The target is the DUF1844 domain-containing protein from Desulfurella, and the binder is a nanobody; both are numbered sequentially along the chains shown, not by an antibody scheme.

Target sequence: MTFEEFILSVAGGAYVQLGIVEDPFDNTKKIDLDMAKASIELLEMLKEKTKNNLTKDEQDLIDSIIYDLNEKYNEKQNKQVRQ

Starting nanobody sequence: QVQLVESGGGLVQAGGSLRLSCTASGYNFRFIPLAWYRQAPGKERELVAAINIMGYADYADSVKGRFTISRDNTKNTVSLQMDSLKPEDTAVYYCNARKVISSTRPPEQFWGQGTQVTVSS

Computed backbone of the complex, before any changes:
Amino acid sequence: MTFEEFILSVAGGAYVQLGIVEDPFDNTKKIDLDMAKASIELLEMLKEKTKNNLTKDEQDLIDSIIYDLNEKYNEKQNKQVRQ
Amino acid sequence: QVQLVESGGGLVQAGGSLRLSCTASGYNFRFIPLAWYRQAPGKERELVAAINIMGYADYADSVKGRFTISRDNTKNTVSLQMDSLKPEDTAVYYCNARKVISSTRPPEQFWGQGTQVTVSS
């Protein structure tokens, strides 16, 4: 398993947990913000532990994924707070 | 030198179609989020469509079902297929790339020069 494959796997799970992508087992969109946050924190920890050891593409990958997940997380959190 | 160059704009009748293309150079954008924005005269620039590095697209409500964003990482391009065009879609369309540098700084944004889309009734 490559770094790219692992990051994309964690990200895919987070997008399901944010309700962006259907759950592959039941084809529904469900939100689990606690699980999504845990996935984001995992990616942030990996970014720190791999500091100065990533290729340019690997750095772009993890930076872009963390940024997008945080944007989506904040958007979904704001909608739930309004309820 | 990073450059984004748009093409495919022009004049089209309402109900028609256009395909915009943006080619990036000076950087490999495979893992960089890409987007299309537009700005009509006297209005603020607005997001039209965005596509993340996994291929998930988001659209402004005003264009959902009519516009399709796609990317081709082998050609370092992002495209916007615009169908069922309306006079309200008239604007300068801009290609955008957003490179995250750190969690403590805003992302570095790259913009194209823009391409004019004019939809006549």

All structures and binding outcomes described here were computed; none was measured in the laboratory.

### p.Phe31Leu + p.Tyr56Asp

The starting nanobody served as the first reference. Its Phe31, in CDR1, lay against target residues Glu4, Asp57, Asp60 and Leu61, while its backbone hydrogen-bonded to target Ser64. Tyr56, in CDR2, covered target Tyr15 and Val21. The variant replaced the first with a smaller nonpolar side chain and the second with an acid.

Predicted binding was weaker, and the reference was kept. The model gave no reliable placement for either new side chain. A charged Asp56 probably suited the Tyr15 and Val21 surface poorly, but the two substitutions were not separated.

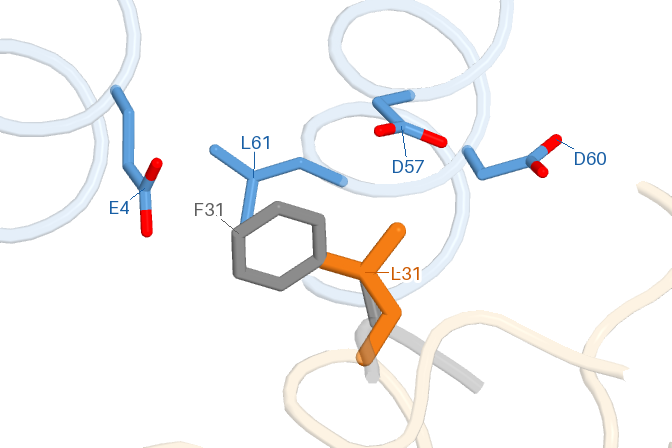
Binder substitution p.Phe31Leu near target Glu4, Asp57, Asp60 and Leu61, with the old side chain in gray, the new one in orange and the target residues in blue. Dashes in these pictures mark polar contacts in a single prediction; the description keeps to bonds found in a majority of the models.

### p.Tyr27Phe + p.Arg98Trp

In the reference, Tyr27 of CDR1 rested on target Lys56 and Asp60 and hydrogen-bonded to Asp60. Arg98 of CDR3 formed a salt bridge with target Glu71. The substitutions removed a hydroxyl from one and a positive charge from the other.

The variant ranked far lower, so neither change was carried forward. Its new contacts could not be assigned with confidence. Phe27 cannot make the tyrosine's side-chain hydrogen bond, and Trp98 cannot pair with Glu71; either loss may have contributed.

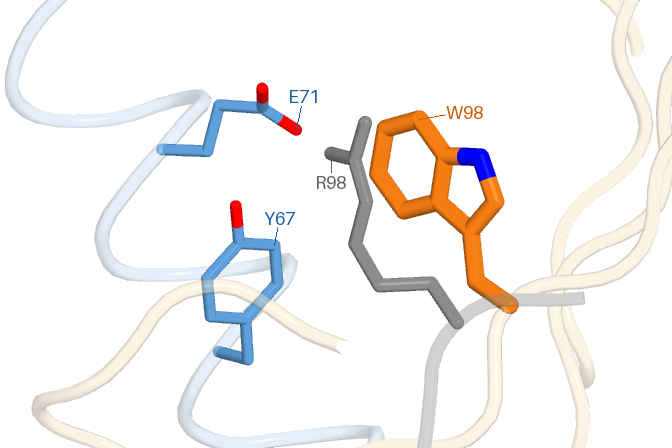
Binder substitution p.Arg98Trp near target Tyr67 and Glu71.

### p.Arg30Asp + p.Tyr56Phe

Arg30, in CDR1, held a salt bridge with target Glu4. Tyr56 again supplied the contact with target Tyr15 and Val21. This variant reversed the charge at position 30 and removed only the hydroxyl at position 56.

The modelled interface deteriorated sharply, leaving the reference unchanged. Neither replacement could be placed dependably. Putting Asp30 where arginine had faced an acid would be expected to cause repulsion, though the share owed to Phe56 remained unknown.

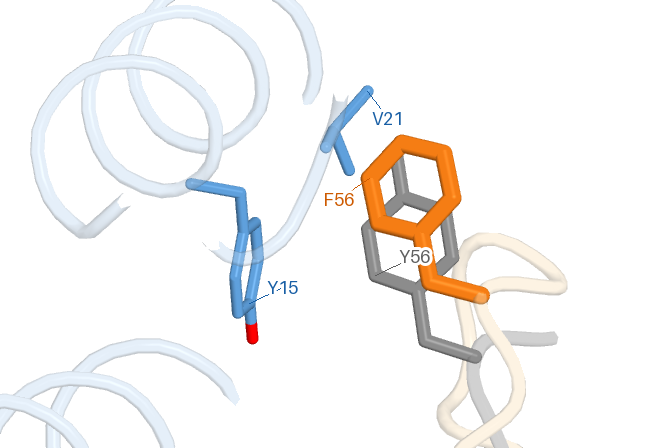
Binder substitution p.Tyr56Phe near target Tyr15 and Val21.

### p.Pro33Ser + p.Tyr56Met

Pro33, in CDR1, touched target Ser64, and Tyr56 lay over target Tyr15 and Val21. One substitution introduced a small polar residue; the other exchanged an aromatic side chain for a flexible, nonpolar one.

The predicted effect was close to neutral, and the reference was retained. Met56 kept both of tyrosine's contacts, whereas Ser33 had no lasting contact with the target. Elsewhere, binder Ser103 gained contact with target Ile66, but Tyr27 lost Lys56, Phe31 lost Glu4 and Asp58 lost its salt bridge with Lys72. Methionine's nonpolar character probably helped it to stand in for tyrosine.

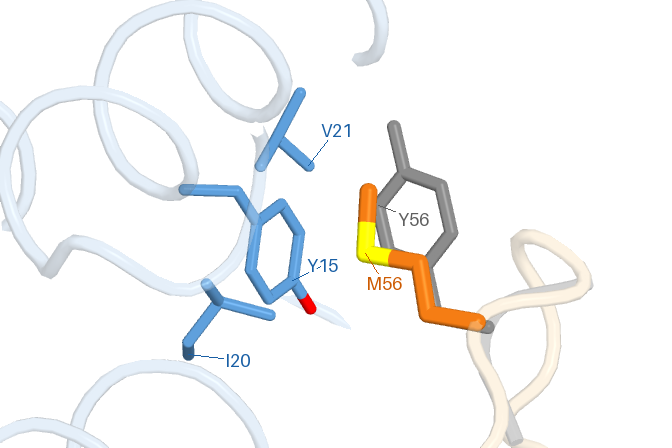
Binder substitution p.Tyr56Met near target Tyr15, Ile20 and Val21.

### p.Asn52Gln + p.Arg98Tyr

Asn52, in CDR2, hydrogen-bonded to target Tyr15 and Asp68, while Arg98 paired with target Glu71. The variant lengthened the amide side chain at position 52 and replaced the charged arginine with a neutral aromatic residue.

Predicted binding was far weaker, and the earlier design remained the reference. The model left the new contacts unresolved. Tyr98 lacked the positive charge needed for the Glu71 salt bridge, a plausible source of loss, but Gln52 could also have contributed.

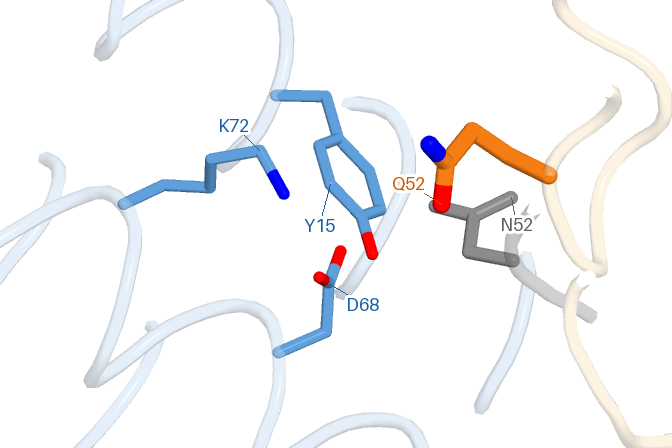
Binder substitution p.Asn52Gln near target Tyr15, Asp68 and Lys72.

### p.Pro33Gln + p.Met54Thr

Pro33 touched target Ser64. Met54, in CDR2, reached a largely nonpolar patch formed by target Leu8, Ala11, Tyr15 and Ile65. The substitutions placed a longer polar side chain at 33 and a shorter, more polar one at 54.

The variant ranked about level with the reference, which was not replaced. Gln33 hydrogen-bonded to target Asp68, but Thr54 kept only marginal contact with Tyr15 and Ile65. Asn52 gained contact with Asp68, and Tyr56 shifted from Tyr15 towards Ile20 and Lys72; Tyr27 lost Lys56 and Phe31 lost Glu4. The new polar contact may have offset some of the lost nonpolar contact.

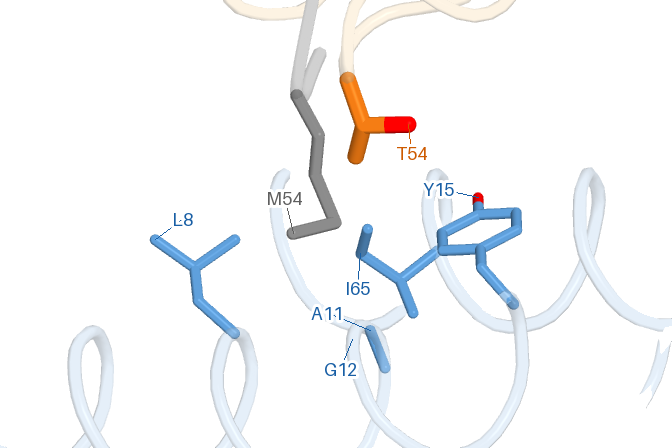
Binder substitution p.Met54Thr near target Leu8, Ala11, Gly12, Tyr15 and Ile65.

### p.Ile53Asp

Ile53, in CDR2, lay against target Ile65, one nonpolar side chain meeting another. This single substitution put a negative charge in its place.

The predicted effect was strongly negative, and Ile53 was kept. No dependable pose emerged for Asp53. Because nothing else changed, the loss could be assigned to this position; the likely reason was the poor match between a charged side chain and a nonpolar neighbor.

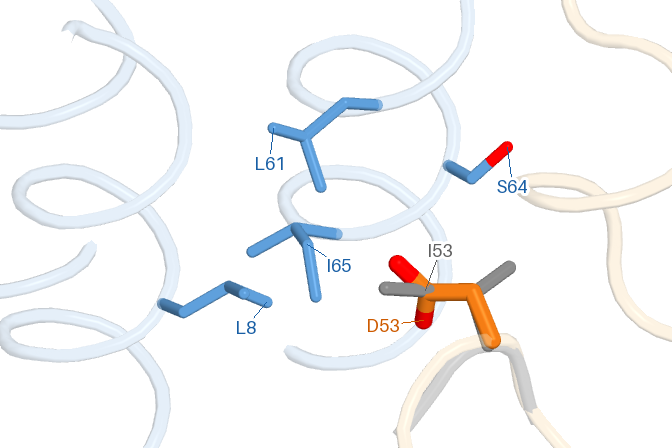
Binder substitution p.Ile53Asp, laid onto the earlier design's pose, near target Leu8, Leu61, Ser64 and Ile65.

### p.Tyr56Ser

Here Tyr56 was changed alone. In the reference it covered target Tyr15 and Val21; serine offered a much smaller, polar side chain.

The variant ranked lower, and tyrosine stayed in the reference. Ser56's contacts could not be modelled reliably. This substitution isolated the position, and its result suggested that serine was too small and polar to replace tyrosine's contact surface.

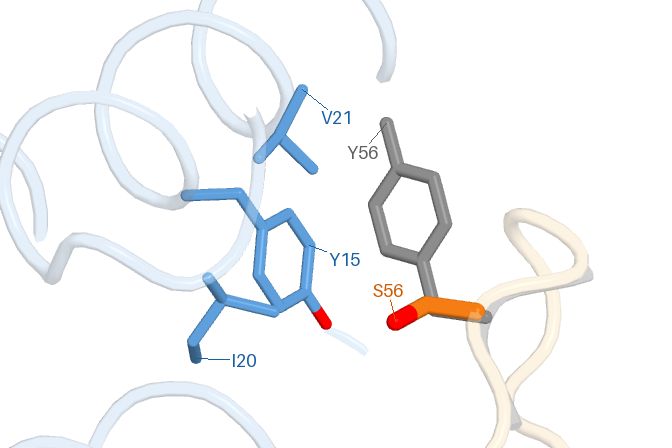
Binder substitution p.Tyr56Ser near target Tyr15, Ile20 and Val21.

### p.Asn28Asp + p.Met54Phe

Asn28, in CDR1, made only slight contact with target Asp57 and Asp60. Met54 filled the patch around target Leu8, Ala11, Tyr15 and Ile65. The variant added a negative charge at 28 and a rigid aromatic ring at 54.

The modelled interface became much worse, and both original residues were retained. The replacements had no trustworthy placement. Asp28 would bring negative charge towards two target acids, a likely penalty, although Phe54 could not be excluded as a cause.

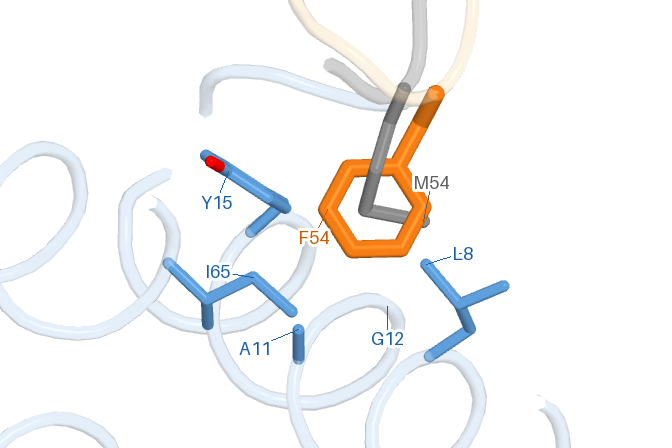
Binder substitution p.Met54Phe near target Leu8, Ala11, Gly12, Tyr15 and Ile65.

### p.Tyr56Ile + p.Ser102Asp

Tyr56 lay against target Tyr15 and Val21, while Ser102, in CDR3, had no stable target contact. The substitutions introduced a compact nonpolar side chain at 56 and a negative charge at 102.

Predicted binding was stronger, and this variant became the new reference, carrying Ile56 and Asp102 forward. Ile56 retained contact with Tyr15, but Asp102 still lacked a stable partner, and the salt bridge between Arg98 and target Glu71 disappeared from the model. These contacts did not explain the gain, nor did the paired test show which substitution produced it.

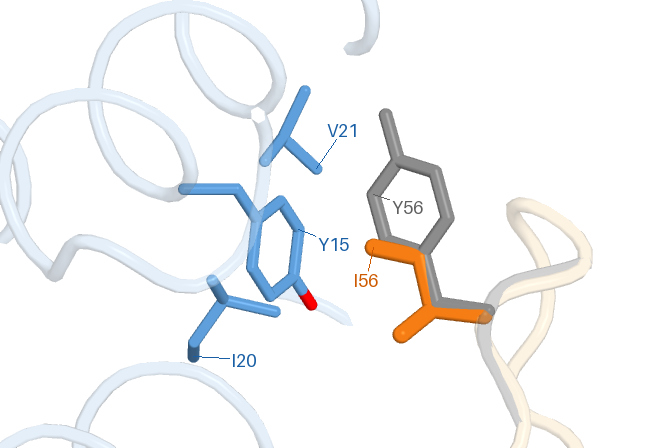
Binder substitution p.Tyr56Ile near target Tyr15, Ile20 and Val21.

### p.Ile32Lys + p.Ile56Trp

Ile32, in CDR1, touched target Asp60, and the newly introduced Ile56 touched target Tyr15. The variant placed a positive charge at 32 and a large aromatic side chain at 56.

It ranked far below the reference, so both isoleucines remained. The model did not establish where either new side chain would sit. Tryptophan's bulk may have been hard to accommodate at 56, but an effect of Lys32 was equally possible. Proximity to an acid did not ensure a benefit from lysine.

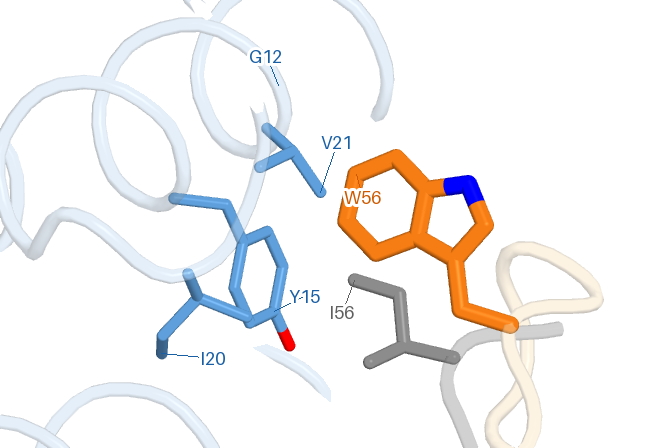
Binder substitution p.Ile56Trp near target Gly12, Tyr15, Ile20 and Val21.

### p.Asp58Ala

Asp58, in CDR2, formed a salt bridge with target Lys72. Alanine removed the charge and most of the side chain, with no accompanying substitution.

Predicted binding weakened, and Asp58 was kept. Ala58 had no stable contact with the target. Loss of the attraction to Lys72 was the likely reason.

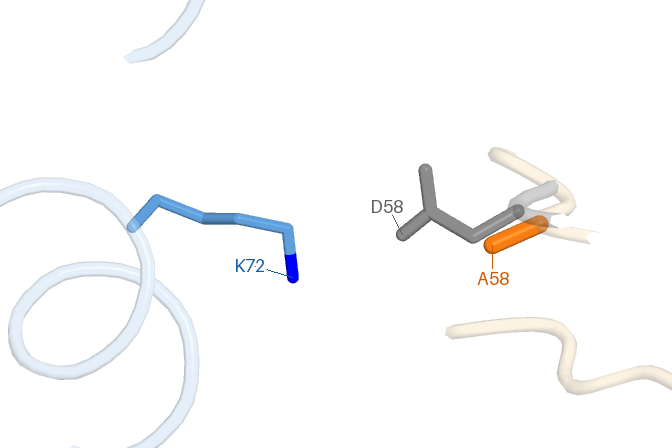
Binder substitution p.Asp58Ala near target Lys72.

### p.Asn28Glu + p.Ile32Thr

Asn28 had a weak contact with target Asp57 and Asp60, and Ile32 touched Asp60. The variant added an acidic side chain at 28 and a smaller, more polar one at 32.

The predicted effect was negative, and the reference stood. Glu28 lay near the like-charged Asp57, while Thr32 had no lasting target contact. Tyr27 also lost its contacts with Lys56 and Asp60, including the hydrogen bond to Asp60. In CDR3, Val100 gained Ser64, Asp102 formed a salt bridge with Lys47, and Ser103 hydrogen-bonded to Lys47. Repulsion at position 28 may have outweighed these gains.

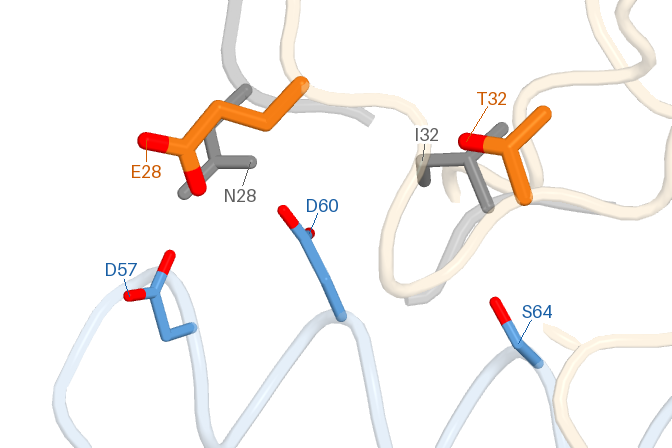
Binder substitutions p.Asn28Glu and p.Ile32Thr near target Asp57, Asp60 and Ser64.

### p.Asn52Tyr + p.Ile53Phe

Asn52 hydrogen-bonded to target Tyr15 and Asp68, and neighboring Ile53 lay against target Ile65. Both were replaced with larger aromatic residues.

The modelled interface deteriorated severely, and neither aromatic residue was adopted. Their contacts remained uncertain. The added bulk may have disturbed this closely packed part of CDR2, but the pair did not reveal which position mattered more.

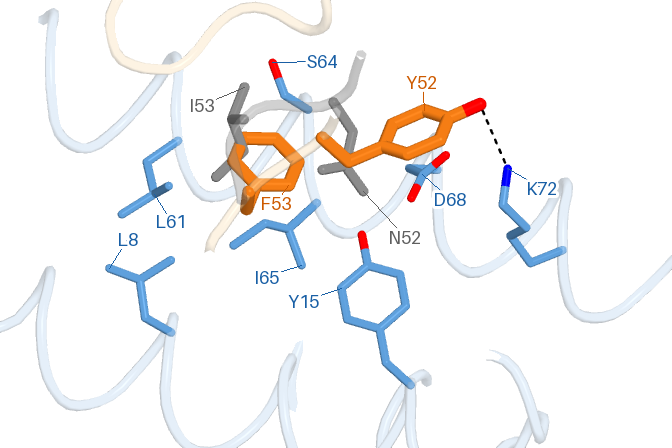
Binder substitutions p.Asn52Tyr and p.Ile53Phe near target Leu8, Tyr15, Leu61, Ser64, Ile65, Asp68 and Lys72.

### p.Phe31Asp + p.Asn52Arg

Phe31 contacted target Glu4, Asp57, Asp60 and Leu61, with its backbone bonded to Ser64. Asn52 hydrogen-bonded to target Tyr15 and Asp68. The substitutions made position 31 acidic and position 52 basic.

Predicted binding fell by a large margin, and Phe31 and Asn52 were retained. No firm contacts were available for the replacements. Asp31 would face a strongly acidic neighborhood, so repulsion was a reasonable inference; the separate effect of Arg52 was unknown.

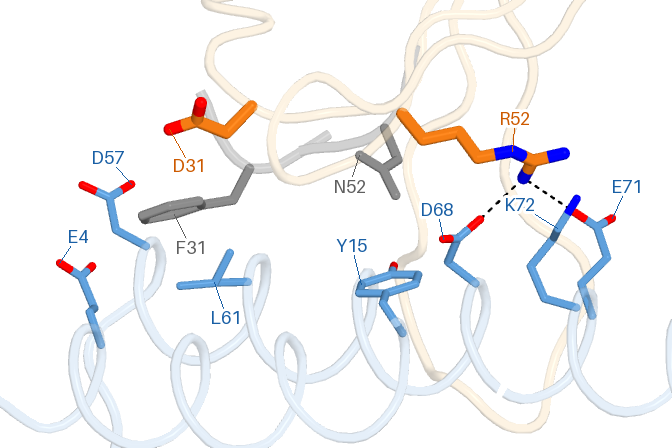
Binder substitutions p.Phe31Asp and p.Asn52Arg near target Glu4, Tyr15, Asp57, Leu61, Asp68, Glu71 and Lys72.

### p.Pro33Leu

Pro33 made a small contact with target Ser64. Leucine, tested alone, offered a longer nonpolar side chain at this CDR1 position.

The modelled interface improved, and Leu33 entered the new reference. It reached target Tyr67 and Asp68. Asn28 gained a hydrogen bond to Asp57, and Ile53 gained contact with Leu61, although Asp58 now lay near the like-charged Glu75. Tyr27 lost its packing against Lys56 and Asp60, and Phe31 lost Glu4. Leucine's greater nonpolar reach, especially towards Tyr67, probably favored the change.

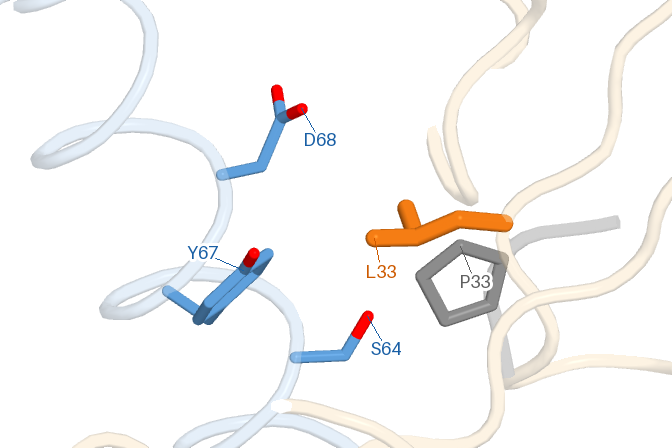
Binder substitution p.Pro33Leu near target Ser64, Tyr67 and Asp68.

### p.Ile53Arg + p.Ile56Val

In the updated reference, Ile53 contacted target Leu61, Ser64 and Ile65, while Ile56 contacted Tyr15 and Val21. The variant introduced a long charged side chain at 53 and a slightly smaller nonpolar one at 56.

It ranked far lower, and the two isoleucines were kept. Neither new side chain could be positioned convincingly. Arg53 was probably a poor match for the nonpolar part of this surface, though the result did not isolate it from Val56.

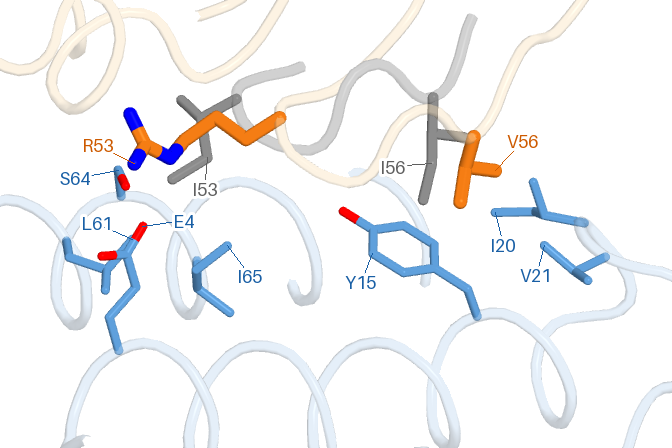
Binder substitutions p.Ile53Arg and p.Ile56Val near target Glu4, Tyr15, Ile20, Val21, Leu61, Ser64 and Ile65.

### p.Arg30Lys + p.Arg98Asn

Arg30 formed a salt bridge with target Glu4, and Arg98 formed one with target Glu71. The first substitution preserved positive charge; the second removed it.

The variant was predicted to bind less well, leaving both arginines in the reference. Lys30 made only slight contact with Asp57, and Asn98 had no stable target partner. Asn28 also lost its hydrogen bond to Asp57. The loss of both salt bridges offered a plausible explanation, without dividing the effect between them.

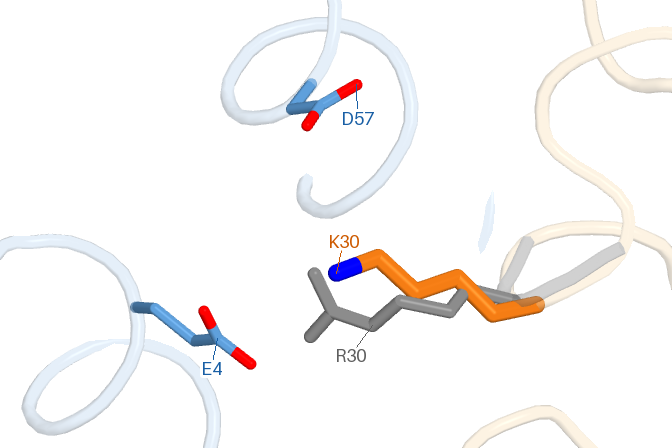
Binder substitution p.Arg30Lys near target Glu4 and Asp57.

### p.Gly55Ala + p.Ala57Thr

Gly55 and Ala57, on either side of Ile56 in CDR2, had no stable target contacts. The substitutions added a methyl group at 55 and a larger, polar side chain at 57.

The variant ranked higher, and both changes were carried forward. Ala55 and Thr57 still made no stable contact themselves. Asn52 gained contact with target Asp68, while Ile53 lost Leu61. These small shifts did not clearly account for the improvement, and the contributions of the two substitutions were not separated.

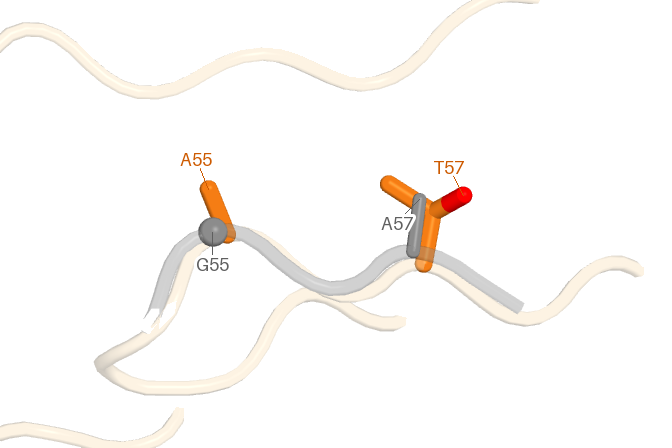
Binder substitutions p.Gly55Ala and p.Ala57Thr, with no target residue close enough to be drawn.

### The resulting design

The last variant was the best overall. It combined p.Pro33Leu, p.Gly55Ala, p.Tyr56Ile, p.Ala57Thr and p.Ser102Asp, and its predicted binding was far stronger than that of the starting nanobody.

Final nanobody sequence: QVQLVESGGGLVQAGGSLRLSCTASGYNFRFILLAWYRQAPGKERELVAAINIMAITDYADSVKGRFTISRDNTKNTVSLQMDSLKPEDTAVYYCNARKVIDSTRPPEQFWGQGTQVTVSS

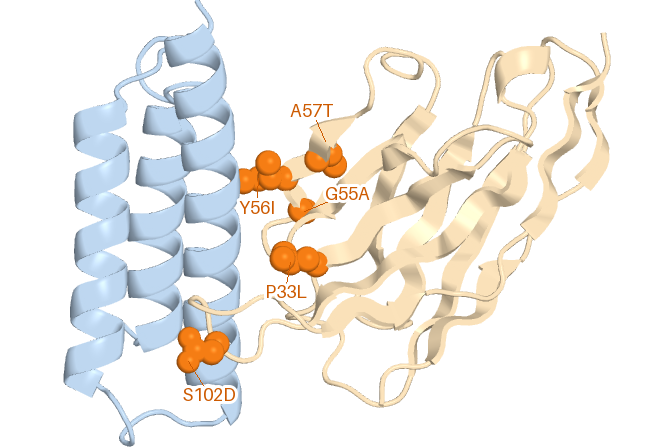
The whole final complex, with the target in pale blue, the binder in pale orange and the side chains that differ from the start shown as orange spheres.

### What this target wants from a binder

The predictions favored nonpolar side chains in CDR2 opposite target Leu8, Tyr15, Val21 and Ile65. Ile53 was the clearest requirement: aspartate alone was strongly unfavorable, and variants containing phenylalanine or arginine there also fared badly. At 56, isoleucine belonged to an improved pair, methionine to a neutral one, and serine alone was worse. Met54 suited its patch in the final model, but its replacements were tested only in pairs. Leu33 was the best-supported gain, since it improved the prediction alone and reached Tyr67.

Charge had to match locally. Arg30 and Arg98 faced target Glu4 and Glu71, and every variant that replaced either one ranked lower, though always alongside another change. Extra acids at binder positions 28 or 31, near target Asp57 and Asp60, were best avoided, with the same reservation. Asp58 was worth keeping, as alanine alone weakened the prediction, even though the final model placed it near Glu75 rather than in its original salt bridge with Lys72.

Asn52 kept hydrogen bonds to target Tyr15 and Asp68; glutamine, tyrosine and arginine all appeared in much poorer variants, but never alone. In CDR3, the final model paired Asp102 with Lys47, and Ser103 with Lys47 and Asp63. Asp102 was tested only with Ile56, and Ser103 was never varied, so their individual value remained open. Ala55 and Thr57 showed that residues without direct contacts could accompany a predicted gain, for reasons the model did not make clear.